# Redesigning a Three-Stranded Minibinder Against an Archaeal Cytoplasmic Protein

## The starting complex

The target is a cytoplasmic protein from an archaeon, and the binder is a 63-residue minibinder with two helices and three strands. Every structure here is a computed model, and every reported effect rests on a structure prediction model's rating of the interface, not on a measurement.

Target sequence: MFEKIAEKFKKKSNFPDDADGNVLRGLVDRGVDLSRPCVVEFFITIPNESKGKELLKILEENNFKDCRLYHNVPDEHYDFEDSWDIIYTKKFVITYDEIVNIQNKLDELSKPFDSHIDGWGTFGPKQD

Starting design: VTDEDYDAFRKARHSRMTLAEFAKKYPSVEVAELLVQFASPDDKEPIVYVKVEVDGKTRFVRE

Here is the predicted structure of the unmutated complex.
Amino acid sequence: MFEKIAEKFKKKSNFPDDADGNVLRGLVDRGVDLSRPCVVEFFITIPNESKGKELLKILEENNFKDCRLYHNVPDEHYDFEDSWDIIYTKKFVITYDEIVNIQNKLDELSKPFDSHIDGWGTFGPKQD
Amino acid sequence: VTDEDYDAFRKARHSRMTLAEFAKKYPSVEVAELLVQFASPDDKEPIVYVKVEVDGKTRFVRE
Repeated sequence: MFEKIAEKFKKKSNFPDDADGNVLRGLVDRGVDLSRPCVVEFFITIPNESKGKELLKILEENNFKDCRLYHNVPDEHYDFEDSWDIIYTKKFVITYDEIVNIQNKLDELSKPFDSHIDGWGTFGPKQD
Repeated sequence: VTDEDYDAFRKARHSRMTLAEFAKKYPSVEVAELLVQFASPDDKEPIVYVKVEVDGKTRFVRE
């Protein structure tokens, strides 16, 4: 009984069972060393270039350095429609709390511009 | 991870194409050992993208 309970807790990482926690758990399970800084990209979906330019200014005023506006155009291998993103890039030692805090702040700032946070990803620690 | 890898991933997240579907359409595809884990607000499970080479171009597709 106690060994089954202990095994259950050992299988469950020390991350919450949500989108952010599950990515962090997956990184650890694949052997990624989260004590090292990782380059993380946070994605904001925006409706058009004009709203993106307005939001960029707001993000910079709120100390989000390294935000860039992208026009996503499909090519021969992809089946999506044209879209616009802002990508906020940060290199840091990832923690669950910081990931959540960054997303919440970005989403809060985005709403007046009909924009919203649309996830984050990382390749893990920078090699070399 | 190169600038080309970042550019390819940024574009790929707008596609729902899986490796299985991609390999069926492009049999010459070569799978590389580079993954990116993505947290979508719409799903609790991570989306895992894998790097592939096709027609001399770097792409990412869903695992």

In the starting model, the binder's helix 1 lies over the target's sheet. Y6 and F9 rest near F123, with F9 also against F43, while R10, K11, R13 and H14 face a polar, largely acidic area that includes E41, D75, D85 and D118. The binder's strand 1 (L34 to A39) runs alongside the target strand that contains W120 and T122. Q37 points towards G26 on a target helix, and F38 lies against F43, G119 and W120. In the loop after strand 1, K44 forms a salt bridge with D17. At the other end, F22, Y26, V54 and R59 surround the target's H77, and F60 touches F123.

## Strand 1 and the neighbouring loops

Trial 1 combines L35V and F38R, both in the binder's strand 1. The double mutant is predicted to bind more tightly than the starting design and becomes the incumbent. Residue 35 has only slight contact with R30 and F123 before and after. At position 38 the change is larger: phenylalanine touches F43, G119 and W120, whereas arginine keeps F43 and gains both a salt bridge with D118 and a side-chain hydrogen bond to that residue's backbone. The likely benefit is a positive charge placed beside an acidic residue, although L35V is never tested apart from it.

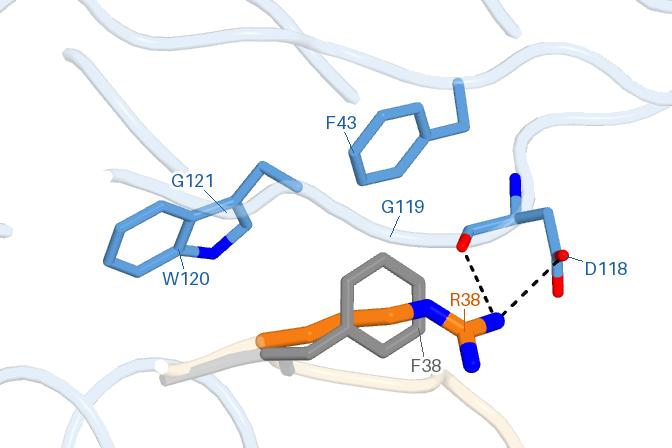
Close-up of F38R, with the old side chain in gray, the new one in orange and target residues F43, D118, G119, W120 and G121 in blue. Dashes in these pictures mark polar contacts in a single prediction; some don't hold up in repeat predictions, and the text doesn't count them.

Trial 2 pairs F9Y in helix 1 with R38L in strand 1. The predicted effect is negative, and the incumbent stays. Y9 keeps the contacts of F9 with F43 and F123. L38 still touches F43 and gains W120, but it loses both polar links to D118. An uncharged, nonpolar side chain probably suits the space beside this aspartate less well, though the pair leaves the share of F9Y unknown.

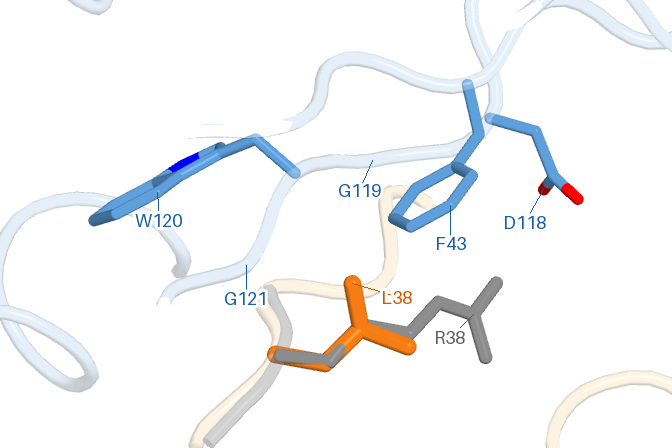
Close-up of R38L, with target residues F43, D118, G119, W120 and G121.

Trial 3 joins E45F, in the loop after strand 1, to V54A in strand 2. The double mutant is predicted to bind more weakly than the incumbent, which is retained. F45 gains nothing over E45, since each only grazes N22. V54 rests against H77, and the smaller alanine has no lasting contact with the target. Lost surface at H77 is a plausible cause, but the two mutations are not separated, and F22 also loses its contact with H77.

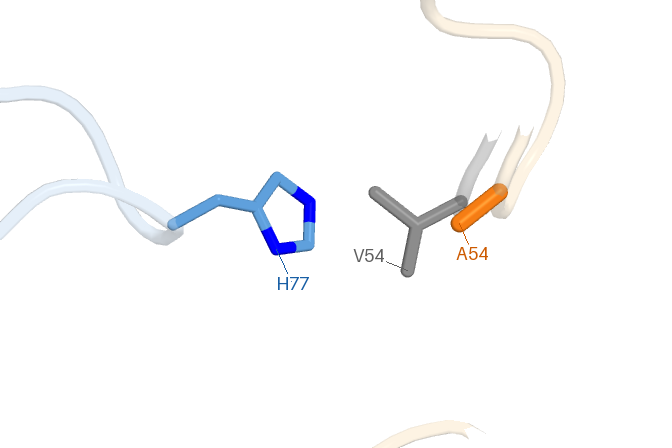
Close-up of V54A, with target residue H77.

Trial 4 makes a single change in strand 1, Q37L. The mutation is predicted to bind more tightly, and the design carrying V35, L37 and R38 is the new incumbent. Q37 touches G26 and forms a side-chain hydrogen bond to its backbone. L37 gives up that bond but reaches V23, G26, L27 and R30, while the backbone pairing with T122 remains. The gain probably comes from a nonpolar side chain meeting the nonpolar V23 and L27.

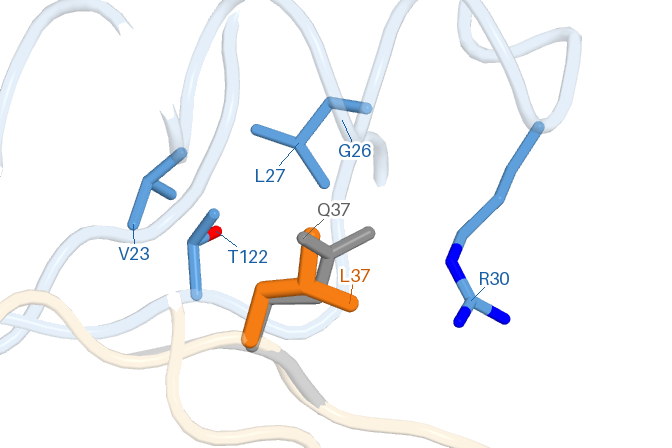
Close-up of Q37L, with target residues V23, G26, L27, R30 and T122.

## Helix 1 over the target's sheet

Trial 5 tests Y6R, near the start of helix 1. The predicted effect is neutral, so the incumbent stands. Y6 touches V39, E41 and F123, whereas R6 keeps only F123. Arginine might be expected to pair with E41, yet the model shows no such salt bridge. The contacts alone do not explain why this smaller footprint carries no predicted cost.

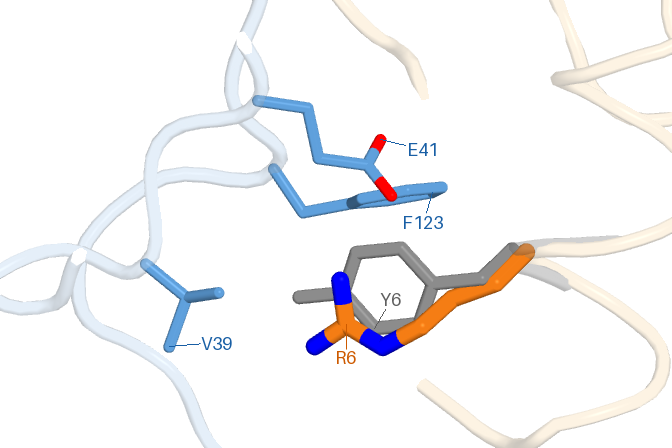
Close-up of Y6R, with target residues V39, E41 and F123.

Trial 6 replaces another helix 1 residue through R10I. It is predicted to bind more weakly than the incumbent, which is kept. Both side chains lie against Y70 and I87, so the loss is not one of listed contacts. R13 even gains a salt bridge with D118. A reasonable inference is that removing a positive charge hurts on a target face that carries E41 and D85.

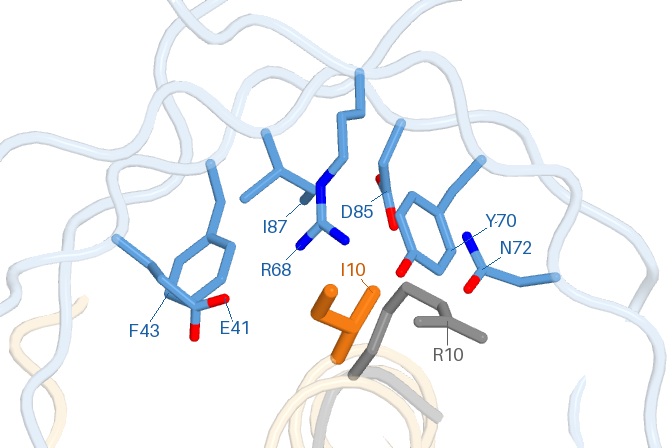
Close-up of R10I, with target residues E41, F43, R68, Y70, N72, D85 and I87.

Trial 7 turns to H14K, one helical turn further along. This mutation leaves predicted binding about where it was, and the incumbent is unchanged. H14 hydrogen-bonds to N72 and D85 and touches N72 and F80. K14 keeps the contacts with N72 and F80 but replaces the hydrogen bonds with a salt bridge to D85. One polar arrangement seems to substitute for the other.

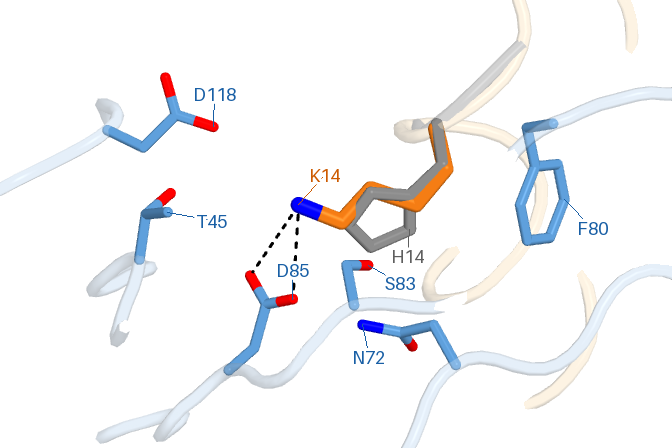
Close-up of H14K, with target residues T45, N72, F80, S83, D85 and D118.

Trial 8 introduces F9Q in helix 1 together with F60D in strand 3. The predicted effect is strongly negative, and the incumbent remains in place. F9 touches F43 and F123, and F60 touches F123 while its backbone hydrogen-bonds to Y78. Neither replacement holds a steady contact with the target. Polar side chains are probably a poor match for these aromatic residues, but the trial cannot divide the loss between the two positions.

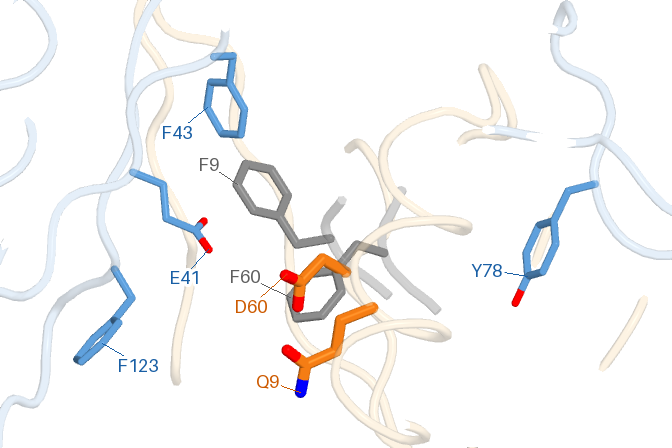
Close-up of F9Q and F60D, with target residues E41, F43, Y78 and F123.

Trial 9 brings back Y6R, now with Y26F in the loop after helix 2. Again there is no clear predicted change, and the incumbent is retained. R6 touches V39 and F123 but not E41. F26 stays against H77 and loses the side-chain hydrogen bond that Y26 makes to the backbone of E76. The retained aromatic contact may matter more here than that single hydrogen bond.

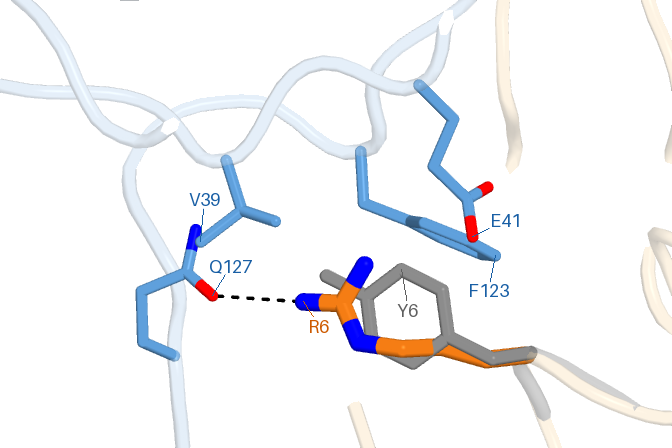
Close-up of Y6R, made alongside Y26F, with target residues V39, E41, F123 and Q127.

## The loop after strand 1, and strand 3

Trial 10 enlarges a loop residue with P46W. The mutant is predicted to bind more weakly, so the incumbent stays. P46 sits against N22 and V23, and W46 adds G26 to these. Around it, however, K44 loses its salt bridge with D17, L37 loses R30 and A39 loses V23, while R13 gains a salt bridge with D118 and P41 reaches G119. The bulk of tryptophan probably disturbs neighbours that were already well placed.

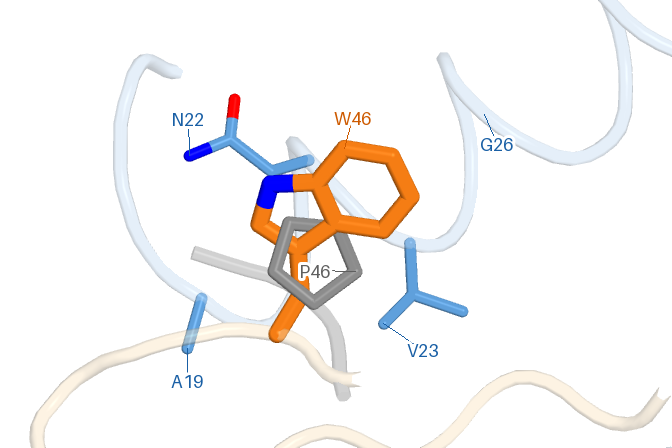
Close-up of P46W, with target residues A19, N22, V23 and G26.

Trial 11 makes the small change F60Y in strand 3. Predicted binding is essentially unaltered, and the incumbent holds. Y60 keeps the contact with F123 and the backbone hydrogen bond to Y78, and V35 moves against R30. Tyrosine retains the aromatic ring, which fits the lack of change.

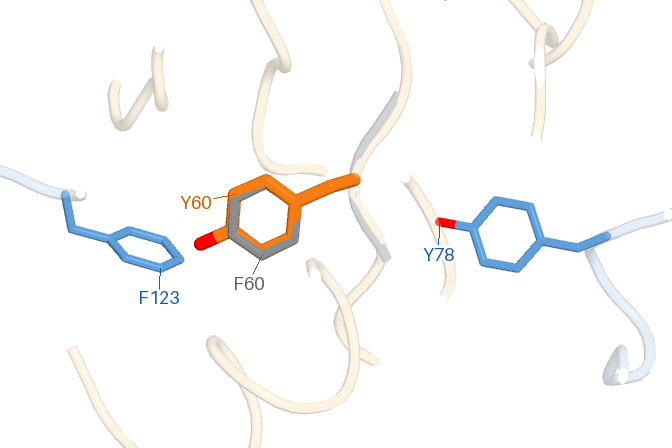
Close-up of F60Y, with target residues Y78 and F123.

Trial 12 repeats F60Y and adds E63Q at the binder's C-terminus. The predicted effect is once more neutral, with no change of incumbent. Y60 behaves as before. E63 forms a salt bridge with R30, whereas the uncharged Q63 only grazes it. This salt bridge therefore appears to contribute little.

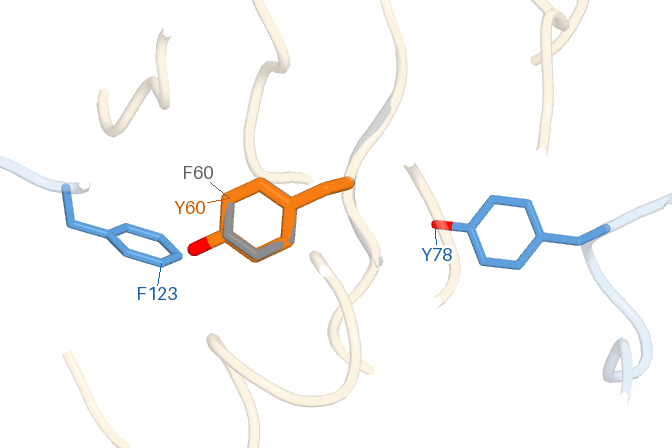
Close-up of F60Y, made alongside E63Q, with target residues Y78 and F123.

## Charged contacts of the helix, the loop and strand 1

Trial 13 combines A12V in helix 1 with K44I in the loop after strand 1. The pair is predicted to bind much more weakly than the incumbent, which is kept. V12 gains a fuller contact with Y78. I44 keeps the backbone hydrogen bond to N22, but the salt bridge with D17 disappears and the side chain now lies against D18. A nonpolar residue between two aspartates is a likely liability, although A12V may also contribute.

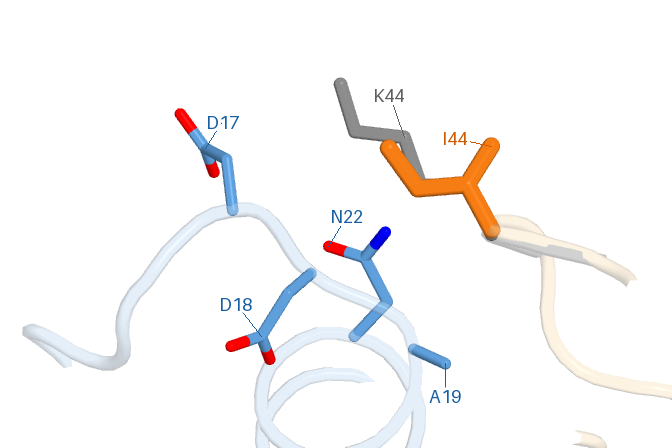
Close-up of K44I, with target residues D17, D18, A19 and N22.

Trial 14 places R13P in helix 1 and E63K at the C-terminus. Here too the predicted effect is strongly negative, and the incumbent survives. R13 touches F43 and forms a salt bridge with D85, while P13 has no steady contact with the target. K63 likewise loses the link to R30. Proline fits poorly within a helix, which may explain much of the damage, but E63K is not tested alone.

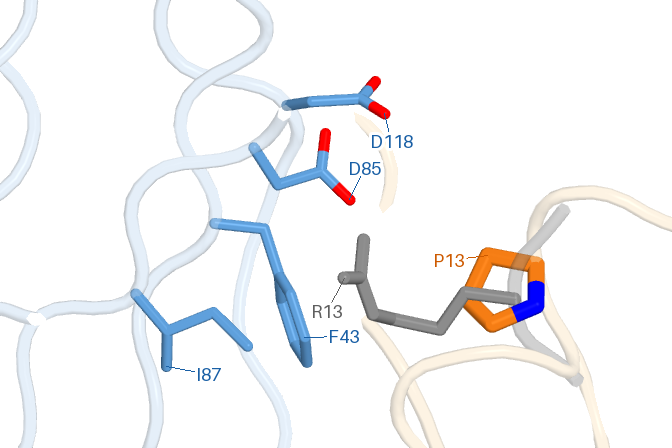
Close-up of R13P, with target residues F43, D85, I87 and D118.

Trial 15 pairs Y6W in helix 1 with R38Y in strand 1. The double mutant is predicted to bind about as well as the incumbent, which is not replaced. W6 keeps the contacts with V39, E41 and F123. Y38 loses the salt bridge with D118 but forms a side-chain hydrogen bond to its backbone, and it touches G119 and W120 as well as F43. These new contacts may offset the lost charge. Nearby, F9 shifts from F123 to G121.

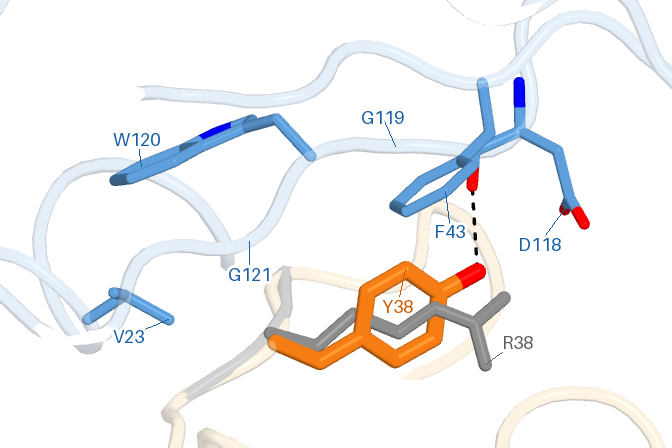
Close-up of R38Y, with target residues V23, F43, D118, G119, W120 and G121.

Trial 16 alters two loop residues, S40D and D43E. The predicted effect is neutral, and the incumbent is carried on. S40 only grazes A19 and D118, while D40 brings a negative charge close to D118. At the same time D42 is no longer close to D118, so the repulsion may be moved more than increased. E43, like D43, makes only slight contact with A19.

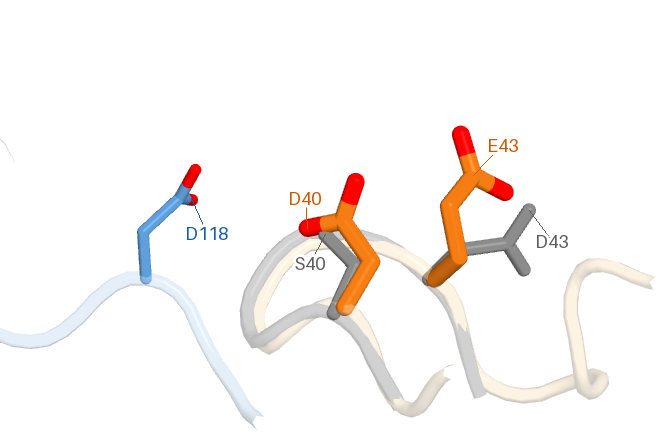
Close-up of S40D and D43E, with target residue D118.

## What this target asks of a binder

The best design is the incumbent from trial 4, which carries L35V, Q37L and F38R. It is predicted to bind far more tightly than the starting design.

Final design: VTDEDYDAFRKARHSRMTLAEFAKKYPSVEVAELVVLRASPDDKEPIVYVKVEVDGKTRFVRE

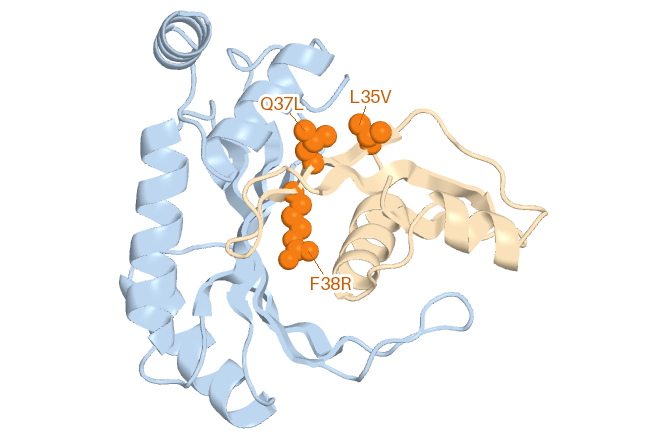
The whole final complex, with the target in pale blue, the binder in pale orange and the side chains that differ from the start as orange spheres.

The predictions favor a binder that matches three kinds of surface. Against the target helix around V23 and L27, position 37 wants a nonpolar side chain; leucine is the clearest single gain. Beside D118, position 38 favors a side chain able to make a polar link. Arginine and tyrosine both do well there, while phenylalanine and leucine rate lower, though every comparison at this position includes a second mutation.

Around F43 and F123, positions 9 and 60 appear to need aromatic rings. Tyrosine is tolerated at 60, whereas the polar pair Q9 and D60 is very costly. Position 6 is more permissive, accepting tyrosine, arginine or tryptophan. Near H77, V54 seems worth keeping, and position 26 accepts either tyrosine or phenylalanine.

The acidic parts of the target favor positive charge at position 10 and probably at 13 and 44, with lysine or histidine equally suitable at 14. The predictions advise against proline within helix 1, a nonpolar residue at position 44 and a bulky one at 46. The evidence on 13 and 44 comes from paired mutations and is correspondingly less certain.